# Fitting a minibinder to a VCBS repeat-containing protein

How can a small helical protein cover exposed hydrophobic side chains while satisfying the polar groups among them? This site on a VCBS repeat-containing protein from Rhodobacterales poses that problem. Its strands display leucines and aromatic rings alongside serine and glutamate, a helix adds more nonpolar surface, and loops offer threonines, backbone groups and an arginine.

Target sequence: MLRPLLLTLLALPAAGPSAAEDAAWPAEFAAIIASSSTLCEGFSVSPEAVSQRDLNGDGTLDWVLDTGGFACANSYGTFCGTGGCAVETLIAGVPGSLLLHSWEIETVSTTTTLTAPNRSGETVRFLWTGSEWQLQ

Starting minibinder, 89 residues: MSEIAKELAEEYDEEFEETFEGIFEGDADLFIELSKIMKKAEKRAKTKKEKKDFIDLVVEKMRDIGYFEDEDDAIAMRNMLYVRFAPVQ

Folding the sequences together gives this model.
Amino acid sequence: MLRPLLLTLLALPAAGPSAAEDAAWPAEFAAIIASSSTLCEGFSVSPEAVSQRDLNGDGTLDWVLDTGGFACANSYGTFCGTGGCAVETLIAGVPGSLLLHSWEIETVSTTTTLTAPNRSGETVRFLWTGSEWQLQ
Amino acid sequence: MSEIAKELAEEYDEEFEETFEGIFEGDADLFIELSKIMKKAEKRAKTKKEKKDFIDLVVEKMRDIGYFEDEDDAIAMRNMLYVRFAPVQ
Repeated sequence: MLRPLLLTLLALPAAGPSAAEDAAWPAEFAAIIASSSTLCEGFSVSPEAVSQRDLNGDGTLDWVLDTGGFACANSYGTFCGTGGCAVETLIAGVPGSLLLHSWEIETVSTTTTLTAPNRSGETVRFLWTGSEWQLQ
Repeated sequence: MSEIAKELAEEYDEEFEETFEGIFEGDADLFIELSKIMKKAEKRAKTKKEKKDFIDLVVEKMRDIGYFEDEDDAIAMRNMLYVRFAPVQ
């Protein structure tokens, strides 16, 4: 039995996936990436470094740049150290910055927080106040 | 080294030590605390050079209190602070 339906999907995935991601990036993140790119040879940004999450529970996706997704060809960890990596946020046009080893978004009841391990490895929570991150 | 950066570093010296005590104990985030200090400092450190000079003194203070494991760690921190607080215009 011939499967003519298979021909409709084969060529589409190769056509310019990065253009949509580039068009969506805030200018603030593009500036950070540009400045960072001058700091090492073979600078690259993983696809997961820039993402969108609802950081404050308002139903609108916010922007996150996790610099743990930055890499240098000749040096690993150039952008991360003892306190972790810079995590840059943009919520309703307001910038925020944290230094974290990892992070996740947690909603309990109606409250949305960013959770992360502290230097001792204990989970702590950050709440967005509308103008800054606040450790709870 | 700019004079404004030296004055700011001296002025904030005790606040830095309290801040890093909290960071070592896991009770603070470095970038939250540095953002507060930098917002106050930007009222006086206006130029990119003044901001970079202040950041250099902050990293030196962090080195003096034993925050870094090695010099590569210190270089990474300076780079992160430059990118965040003294960006290329």

At the outset, Asp29, Phe31 and Ile32 in binder helix 2 rest on the target's strands, while binder helix 4 spans the target's helix, loop and strand surfaces. All structures and changes in binding described here come from computation, not measurement. Each design is built from and compared with the template, meaning the best design so far.

## Design 1: Phe31→Tyr

Phe31→Tyr, in binder helix 2, is predicted to leave binding about the same. Both rings lie against target Ser97, Leu98 and Leu99. Tyrosine loses the contact with target Ala86, and its added hydroxyl makes no hydrogen bond to the target. The starting sequence remains the template.

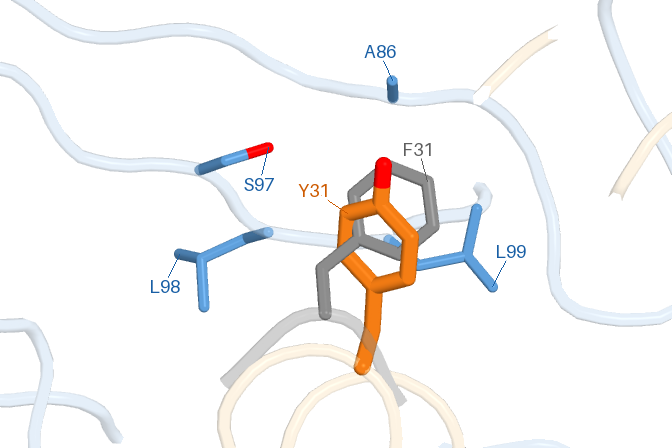
Phe31→Tyr, with the old side chain in gray, the new one in orange, and target Ala86, Ser97, Leu98 and Leu99 in blue. Throughout, dashed lines are the polar contacts of just the one model drawn; the text goes by what most predictions agree on, which may be fewer bonds.

## Design 2: Asp29→Tyr

Asp29→Tyr, also in helix 2, is predicted to strengthen binding. The aspartate touches target Leu98 and Phe126 and hydrogen-bonds to the backbone of target Leu99, whereas tyrosine finds no lasting partner. Elsewhere, binder Asp27 gains contact with target Gly83 and a salt bridge to target Arg119, so the benefit may be indirect. This design becomes the template.

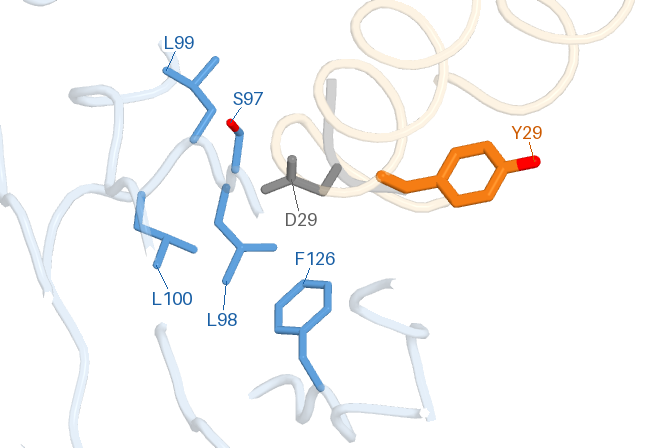
Asp29→Tyr beside target Leu98, Leu99 and Phe126.

## Design 3: Ile32→Leu and Val83→Phe

Together, Ile32→Leu in helix 2 and Val83→Phe in helix 4 are predicted to weaken binding. Leucine keeps target Leu98 but loses target Phe126 and Trp133. The larger phenylalanine trades the target's Ser35, Ser36 and Leu39 for its Ile32, Thr67, Phe79 and Ala86. Lost aromatic packing may outweigh the new contacts, although the effects cannot be separated. Neither replacement is kept here.

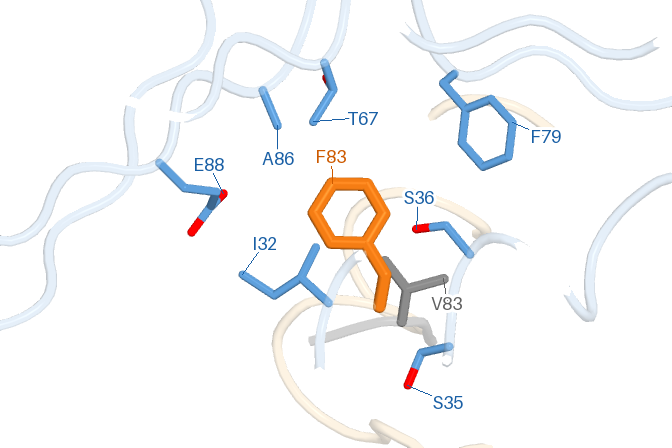
Val83→Phe among target Ile32, Ser35, Thr67, Phe79 and Ala86.

## Design 4: Ile32→Val and Tyr67→Asp

Pairing Ile32→Val with the loop replacement Tyr67→Asp is predicted to weaken binding greatly. Valine, one carbon smaller, only grazes target Leu98 and Trp133 and no longer reaches target Phe126. Aspartate loses the tyrosine's faint contacts with target Leu99 and Arg119. Either loss of bulk could loosen the fit, and the template stands.

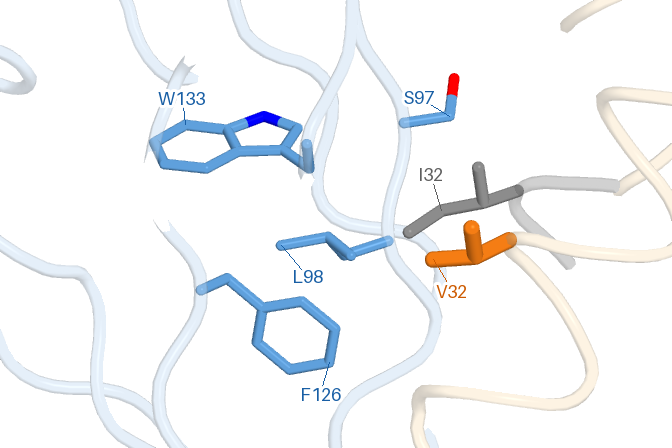
Ile32→Val near target Ser97, Leu98, Phe126 and Trp133.

## Design 5: Ile32→Glu and Glu69→Asp

Ile32→Glu, with Glu69→Asp in the binder's loop, is predicted to weaken binding sharply. Glutamate hydrogen-bonds to the backbone of target Ser97 but abandons the hydrophobic patch that isoleucine covers. Binder Asp69 stays against target Thr82 and adds a hydrogen bond to it. A charge beside a nonpolar patch is a plausible cost, though it is not tested alone. Both replacements are dropped.

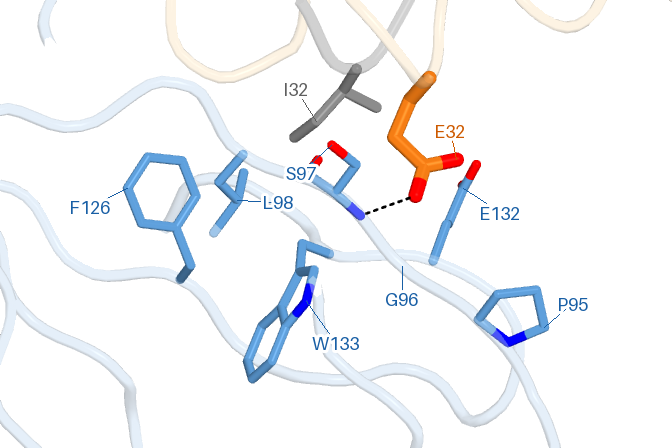
Ile32→Glu with target Ser97, Leu98, Phe126 and Trp133.

## Design 6: Phe31→Tyr

On the template that now carries Tyr29, Phe31→Tyr leaves predicted binding essentially unchanged. Either ring contacts target Ala86, Ser97, Leu98 and Leu99, suggesting that the hydroxyl is accommodated without adding anything. The template keeps its phenylalanine.

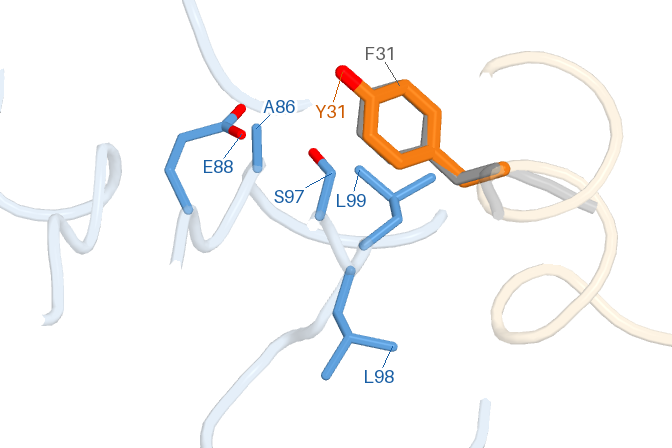
Phe31→Tyr against target Ala86, Glu88, Ser97, Leu98 and Leu99.

## Design 7: Ala28→Tyr

The helix 2 replacement Ala28→Tyr is predicted to weaken binding. Alanine sits against target Phe126, while tyrosine merely brushes target Leu135. Neighbouring binder Asp27 also loses packing against target Gly83 and Arg119. The ring may be too large for the alanine's place and so shift the helix. Alanine stays.

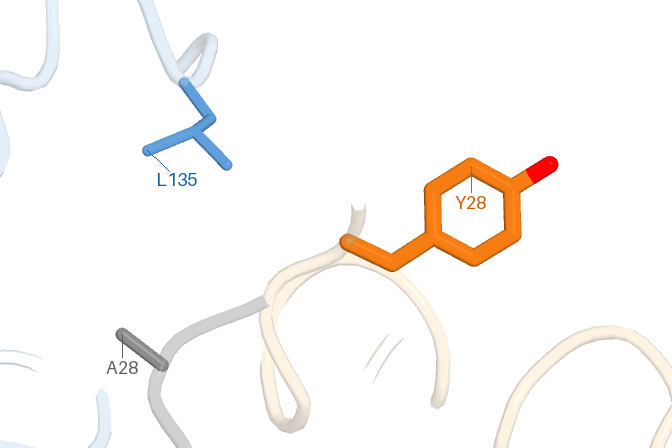
Ala28→Tyr near target Leu135, with the old binder superimposed on the new pose.

## Design 8: Asp27→Ser and Ala76→Leu

Combining Asp27→Ser in helix 2 with Ala76→Leu in helix 4 is predicted to weaken binding substantially. Neutral serine forfeits the salt bridge to target Arg119 and the contact with target Gly83. Leucine retains target Cys80 and adds target Phe79. The lost charge pair could explain the result, but the extra bulk may also contribute. Neither is adopted.

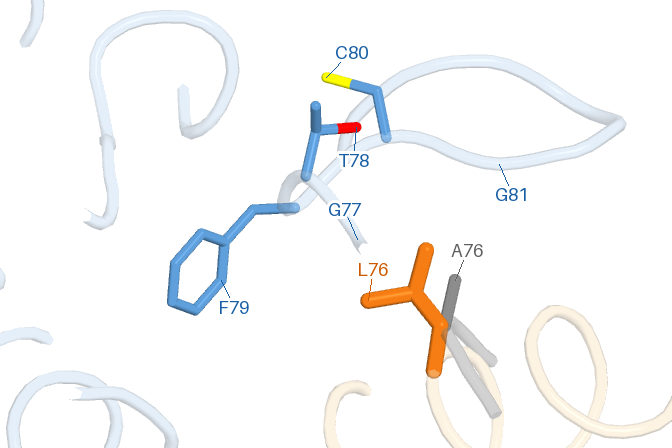
Ala76→Leu beside target Thr78, Phe79 and Cys80.

## Design 9: Phe31→Met and Asn79→Met

A large weakening of binding is predicted for Phe31→Met together with Asn79→Met in helix 4. Binder Met31 holds target Ser97, Leu98 and Leu99 but misses target Ala86. Binder Met79 still meets target Leu39 but, lacking an amide, loses the hydrogen bond to the backbone of target Thr78. Flexible chains replace a rigid ring and a polar anchor, and either exchange could be costly. The template is unchanged.

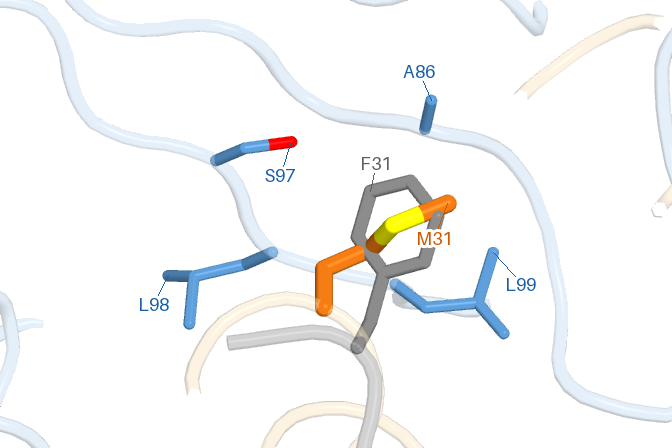
Phe31→Met against target Ala86, Ser97, Leu98 and Leu99.

## Design 10: Phe31→His

By itself, Phe31→His is predicted to weaken binding greatly. Histidine gains a hydrogen bond to target Ser97 but lets go of target Ala86 and Leu99. This surface appears to need a larger, more hydrophobic ring, for which a hydrogen bond is little compensation. Histidine is rejected.

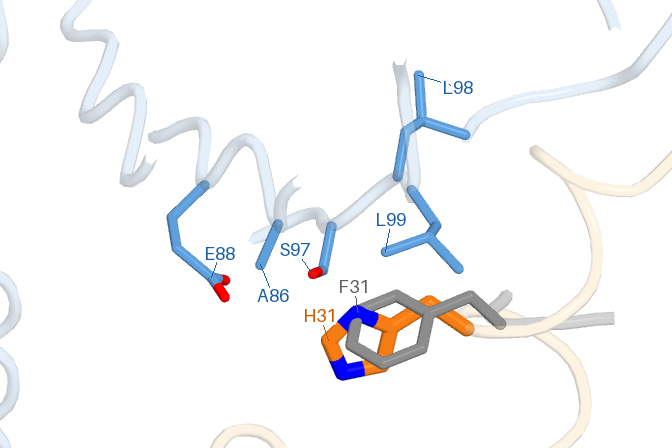
Phe31→His with target Ala86, Ser97, Leu98 and Leu99.

## Design 11: Asp27→Glu, Tyr67→Ile and Glu69→Asp

Asp27→Glu, Tyr67→Ile and Glu69→Asp are jointly predicted to weaken binding severely. Binder Glu27 preserves the salt bridge to target Arg119, Ile67 loses the tyrosine's glancing contacts, and Asp69 exchanges packing on target Thr82 for a hydrogen bond. These modest differences do not explain so large an effect. All three are discarded.

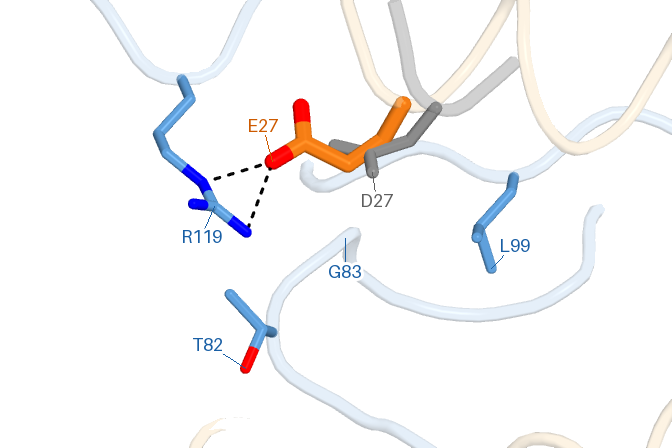
Asp27→Glu near target Thr82, Gly83, Leu99 and Arg119.

## Design 12: Ser35→Thr and Glu69→Arg

With Ser35→Thr in binder helix 2 and Glu69→Arg in the loop, predicted binding holds about level. Serine and threonine both just skim target Ser97, and arginine touches target Thr82 more lightly than glutamate does. Tolerance of a charge reversal suggests that binder position 69 is peripheral. The template stays as it is.

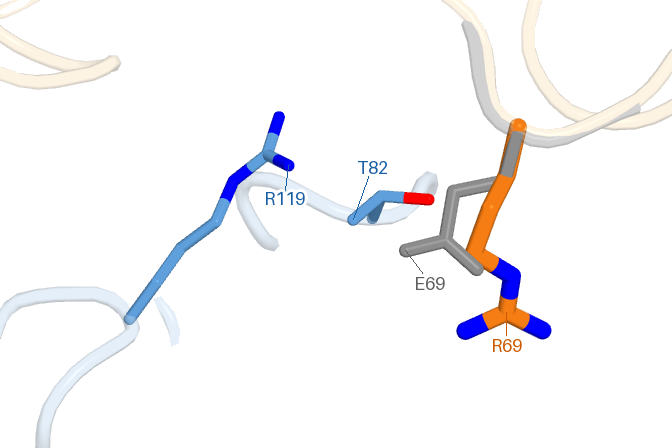
Glu69→Arg near target Thr82 and Arg119.

## Design 13: Asp27→His, Ala28→Ser and Ala76→Val

The combination of Asp27→His, Ala28→Ser and Ala76→Val is predicted to weaken binding sharply. Histidine offers target Arg119 a hydrogen bond in place of the salt bridge, and serine keeps target Phe126. Valine adds contacts with target Thr78 and Phe79, but binder Asn79 loses its hydrogen bond to that threonine's backbone. Poorer polar pairing may outweigh the added packing. None of these is carried forward.

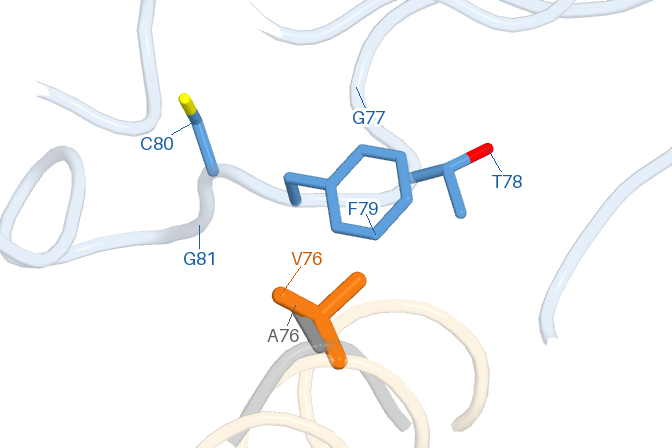
Ala76→Val beside target Thr78, Phe79 and Cys80.

## Design 14: Phe31→Tyr and Met80→Ile

Phe31→Tyr, joined by Met80→Ile in helix 4, is predicted to strengthen binding. Tyrosine loses target Ala86 but now hydrogen-bonds to target Ser97 while still covering target Leu98 and Leu99. Isoleucine meets target Phe79 instead of the methionine's partners, target Cys80 and Leu99. Binder Tyr82 also reaches target Leu39, although salt bridges to target Glu88 and Glu132 disappear.

Tyrosine alone makes no clear difference on this template, so the gain seems to depend on Ile80, by itself or in concert with Tyr31. Its branched, less flexible side chain may help seat the helices. This design becomes the template.

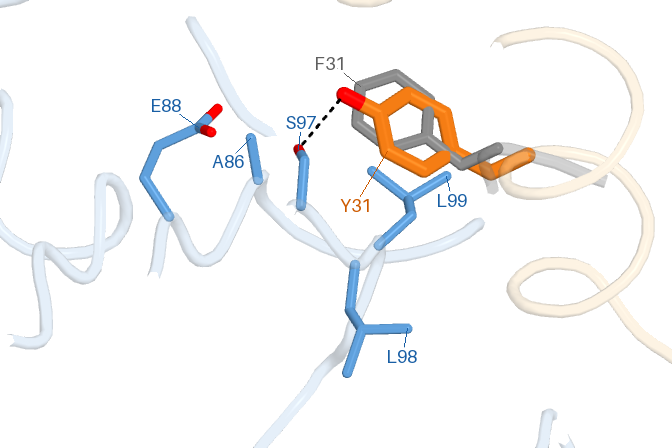
Phe31→Tyr alongside target Ala86, Glu88, Ser97, Leu98 and Leu99.

## Design 15: Phe24→Gly, Ile32→Leu and Val83→Phe

Phe24→Gly in helix 1, together with Ile32→Leu and Val83→Phe, is predicted to strengthen binding. Binder position 24 has no stable target contact before or after, and leucine matches isoleucine's contacts with target Leu98 and Phe126. Binder Phe83 keeps target Ile32 and exchanges the target's Ser35 and Ser36 for its Thr67, Phe79 and Glu88, plausibly burying more surface.

The latter two replacements are predicted to weaken binding in Design 3, so context matters. The difference could lie in Gly24 or in the template's Tyr31 and Ile80. All three replacements enter the template.

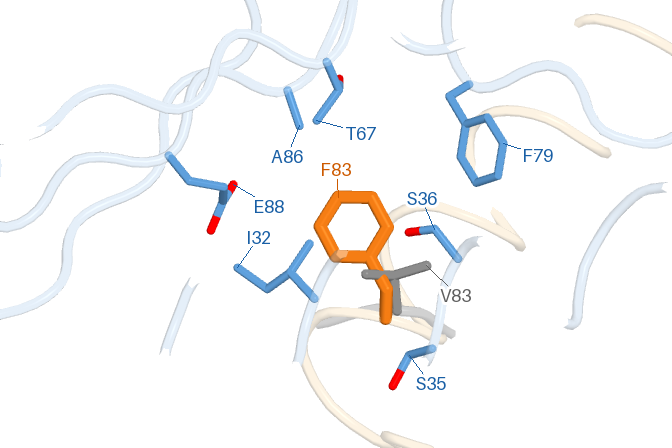
Val83→Phe among target Ile32, Thr67, Phe79 and Glu88.

## Design 16: Tyr29→Leu

In helix 2, Tyr29→Leu is predicted to weaken binding greatly. In this template the tyrosine rests against target Leu135, and leucine does too, so the contacts do not account for the loss. The ring's shape or its hydroxyl may matter in a subtler way. Tyrosine is retained.

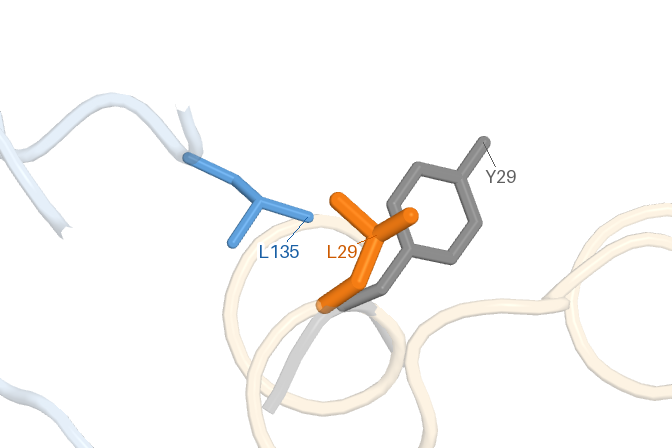
Tyr29→Leu next to target Leu135.

## Design 17: Ile4→Lys

No appreciable change in binding is predicted for Ile4→Lys in helix 1. Neither side chain makes a lasting contact with the target, which probably explains why a new charge is tolerated. The template keeps isoleucine.

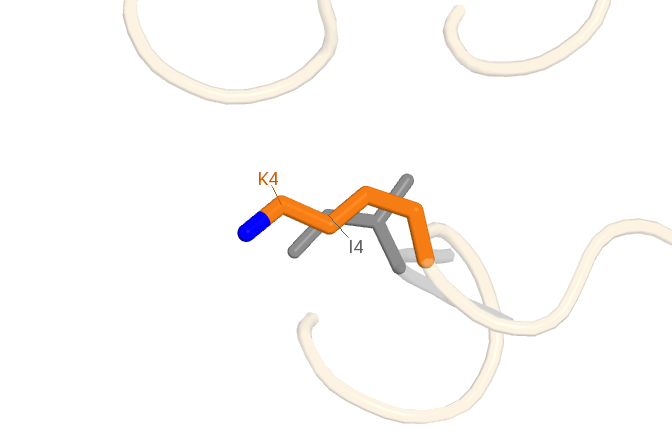
Ile4→Lys, with no target residue close enough to show.

## Design 18: Asp27→Asn

Asp27→Asn is predicted to weaken binding severely. Asparagine has nearly the same shape and still touches target Gly83 and Arg119, but its neutral amide cannot form the salt bridge. Although binder Arg84 also rearranges its contacts, this single replacement points to the negative charge as important. Aspartate stays.

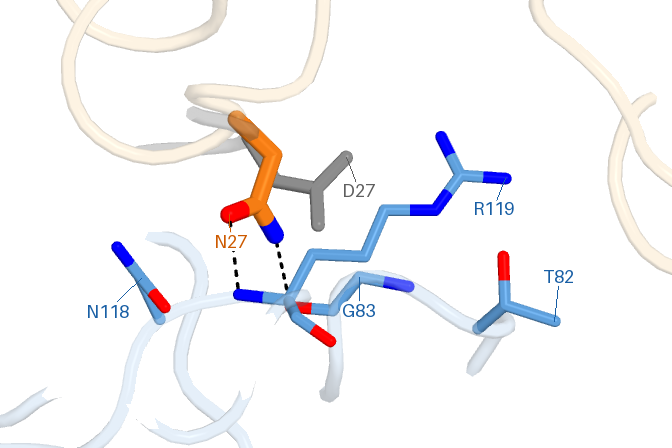
Asp27→Asn near target Gly83, Asn118 and Arg119.

## What this target wants from a binder

Design 15 is the best overall and is predicted to bind far more strongly than the starting minibinder. It carries Phe24→Gly, Asp29→Tyr, Phe31→Tyr, Ile32→Leu, Met80→Ile and Val83→Phe.

Final sequence: MSEIAKELAEEYDEEFEETFEGIGEGDAYLYLELSKIMKKAEKRAKTKKEKKDFIDLVVEKMRDIGYFEDEDDAIAMRNILYFRFAPVQ

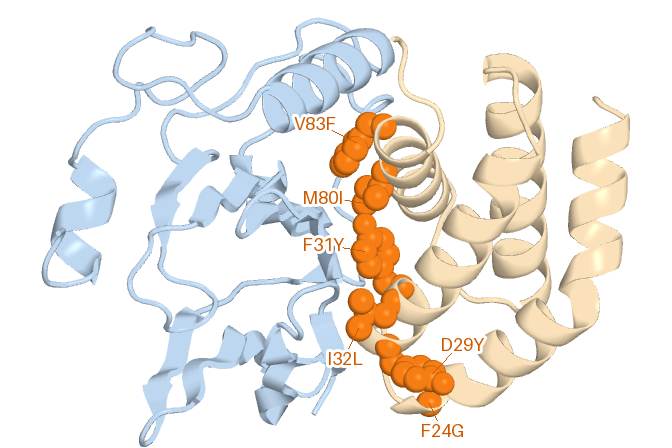
The final complex, with the target in pale blue, the binder in pale orange and the side chains that differ from the start as orange spheres.

In binder helix 2, the predictions favor aspartate at 27 to pair with target Arg119, a small alanine at 28 against target Phe126, and tyrosine at 29. Position 31 suits a six-membered aromatic ring over target Leu98 and Leu99, with tyrosine able to hydrogen-bond to target Ser97. Position 32 suits isoleucine or, in the final context, leucine against target Leu98 and Phe126.

In binder helix 4, they favor hydrophobic Ile80 and Phe83 near target Ala86 and Phe79, each supported only alongside its accompanying replacements. Around them, binder Asp73, Asn79 and Arg84 supply hydrogen bonds to target Thr82, Thr78 and Ser97, respectively.

The predictions argue against neutralizing binder Asp27, putting a bulky ring at 28, or using leucine at 29 or histidine at 31. Glutamate at 27, methionine at 31 or 79, valine or glutamate at 32, loss of Tyr67 and larger residues at 76 also look unfavorable, though each appears only in combination with other replacements.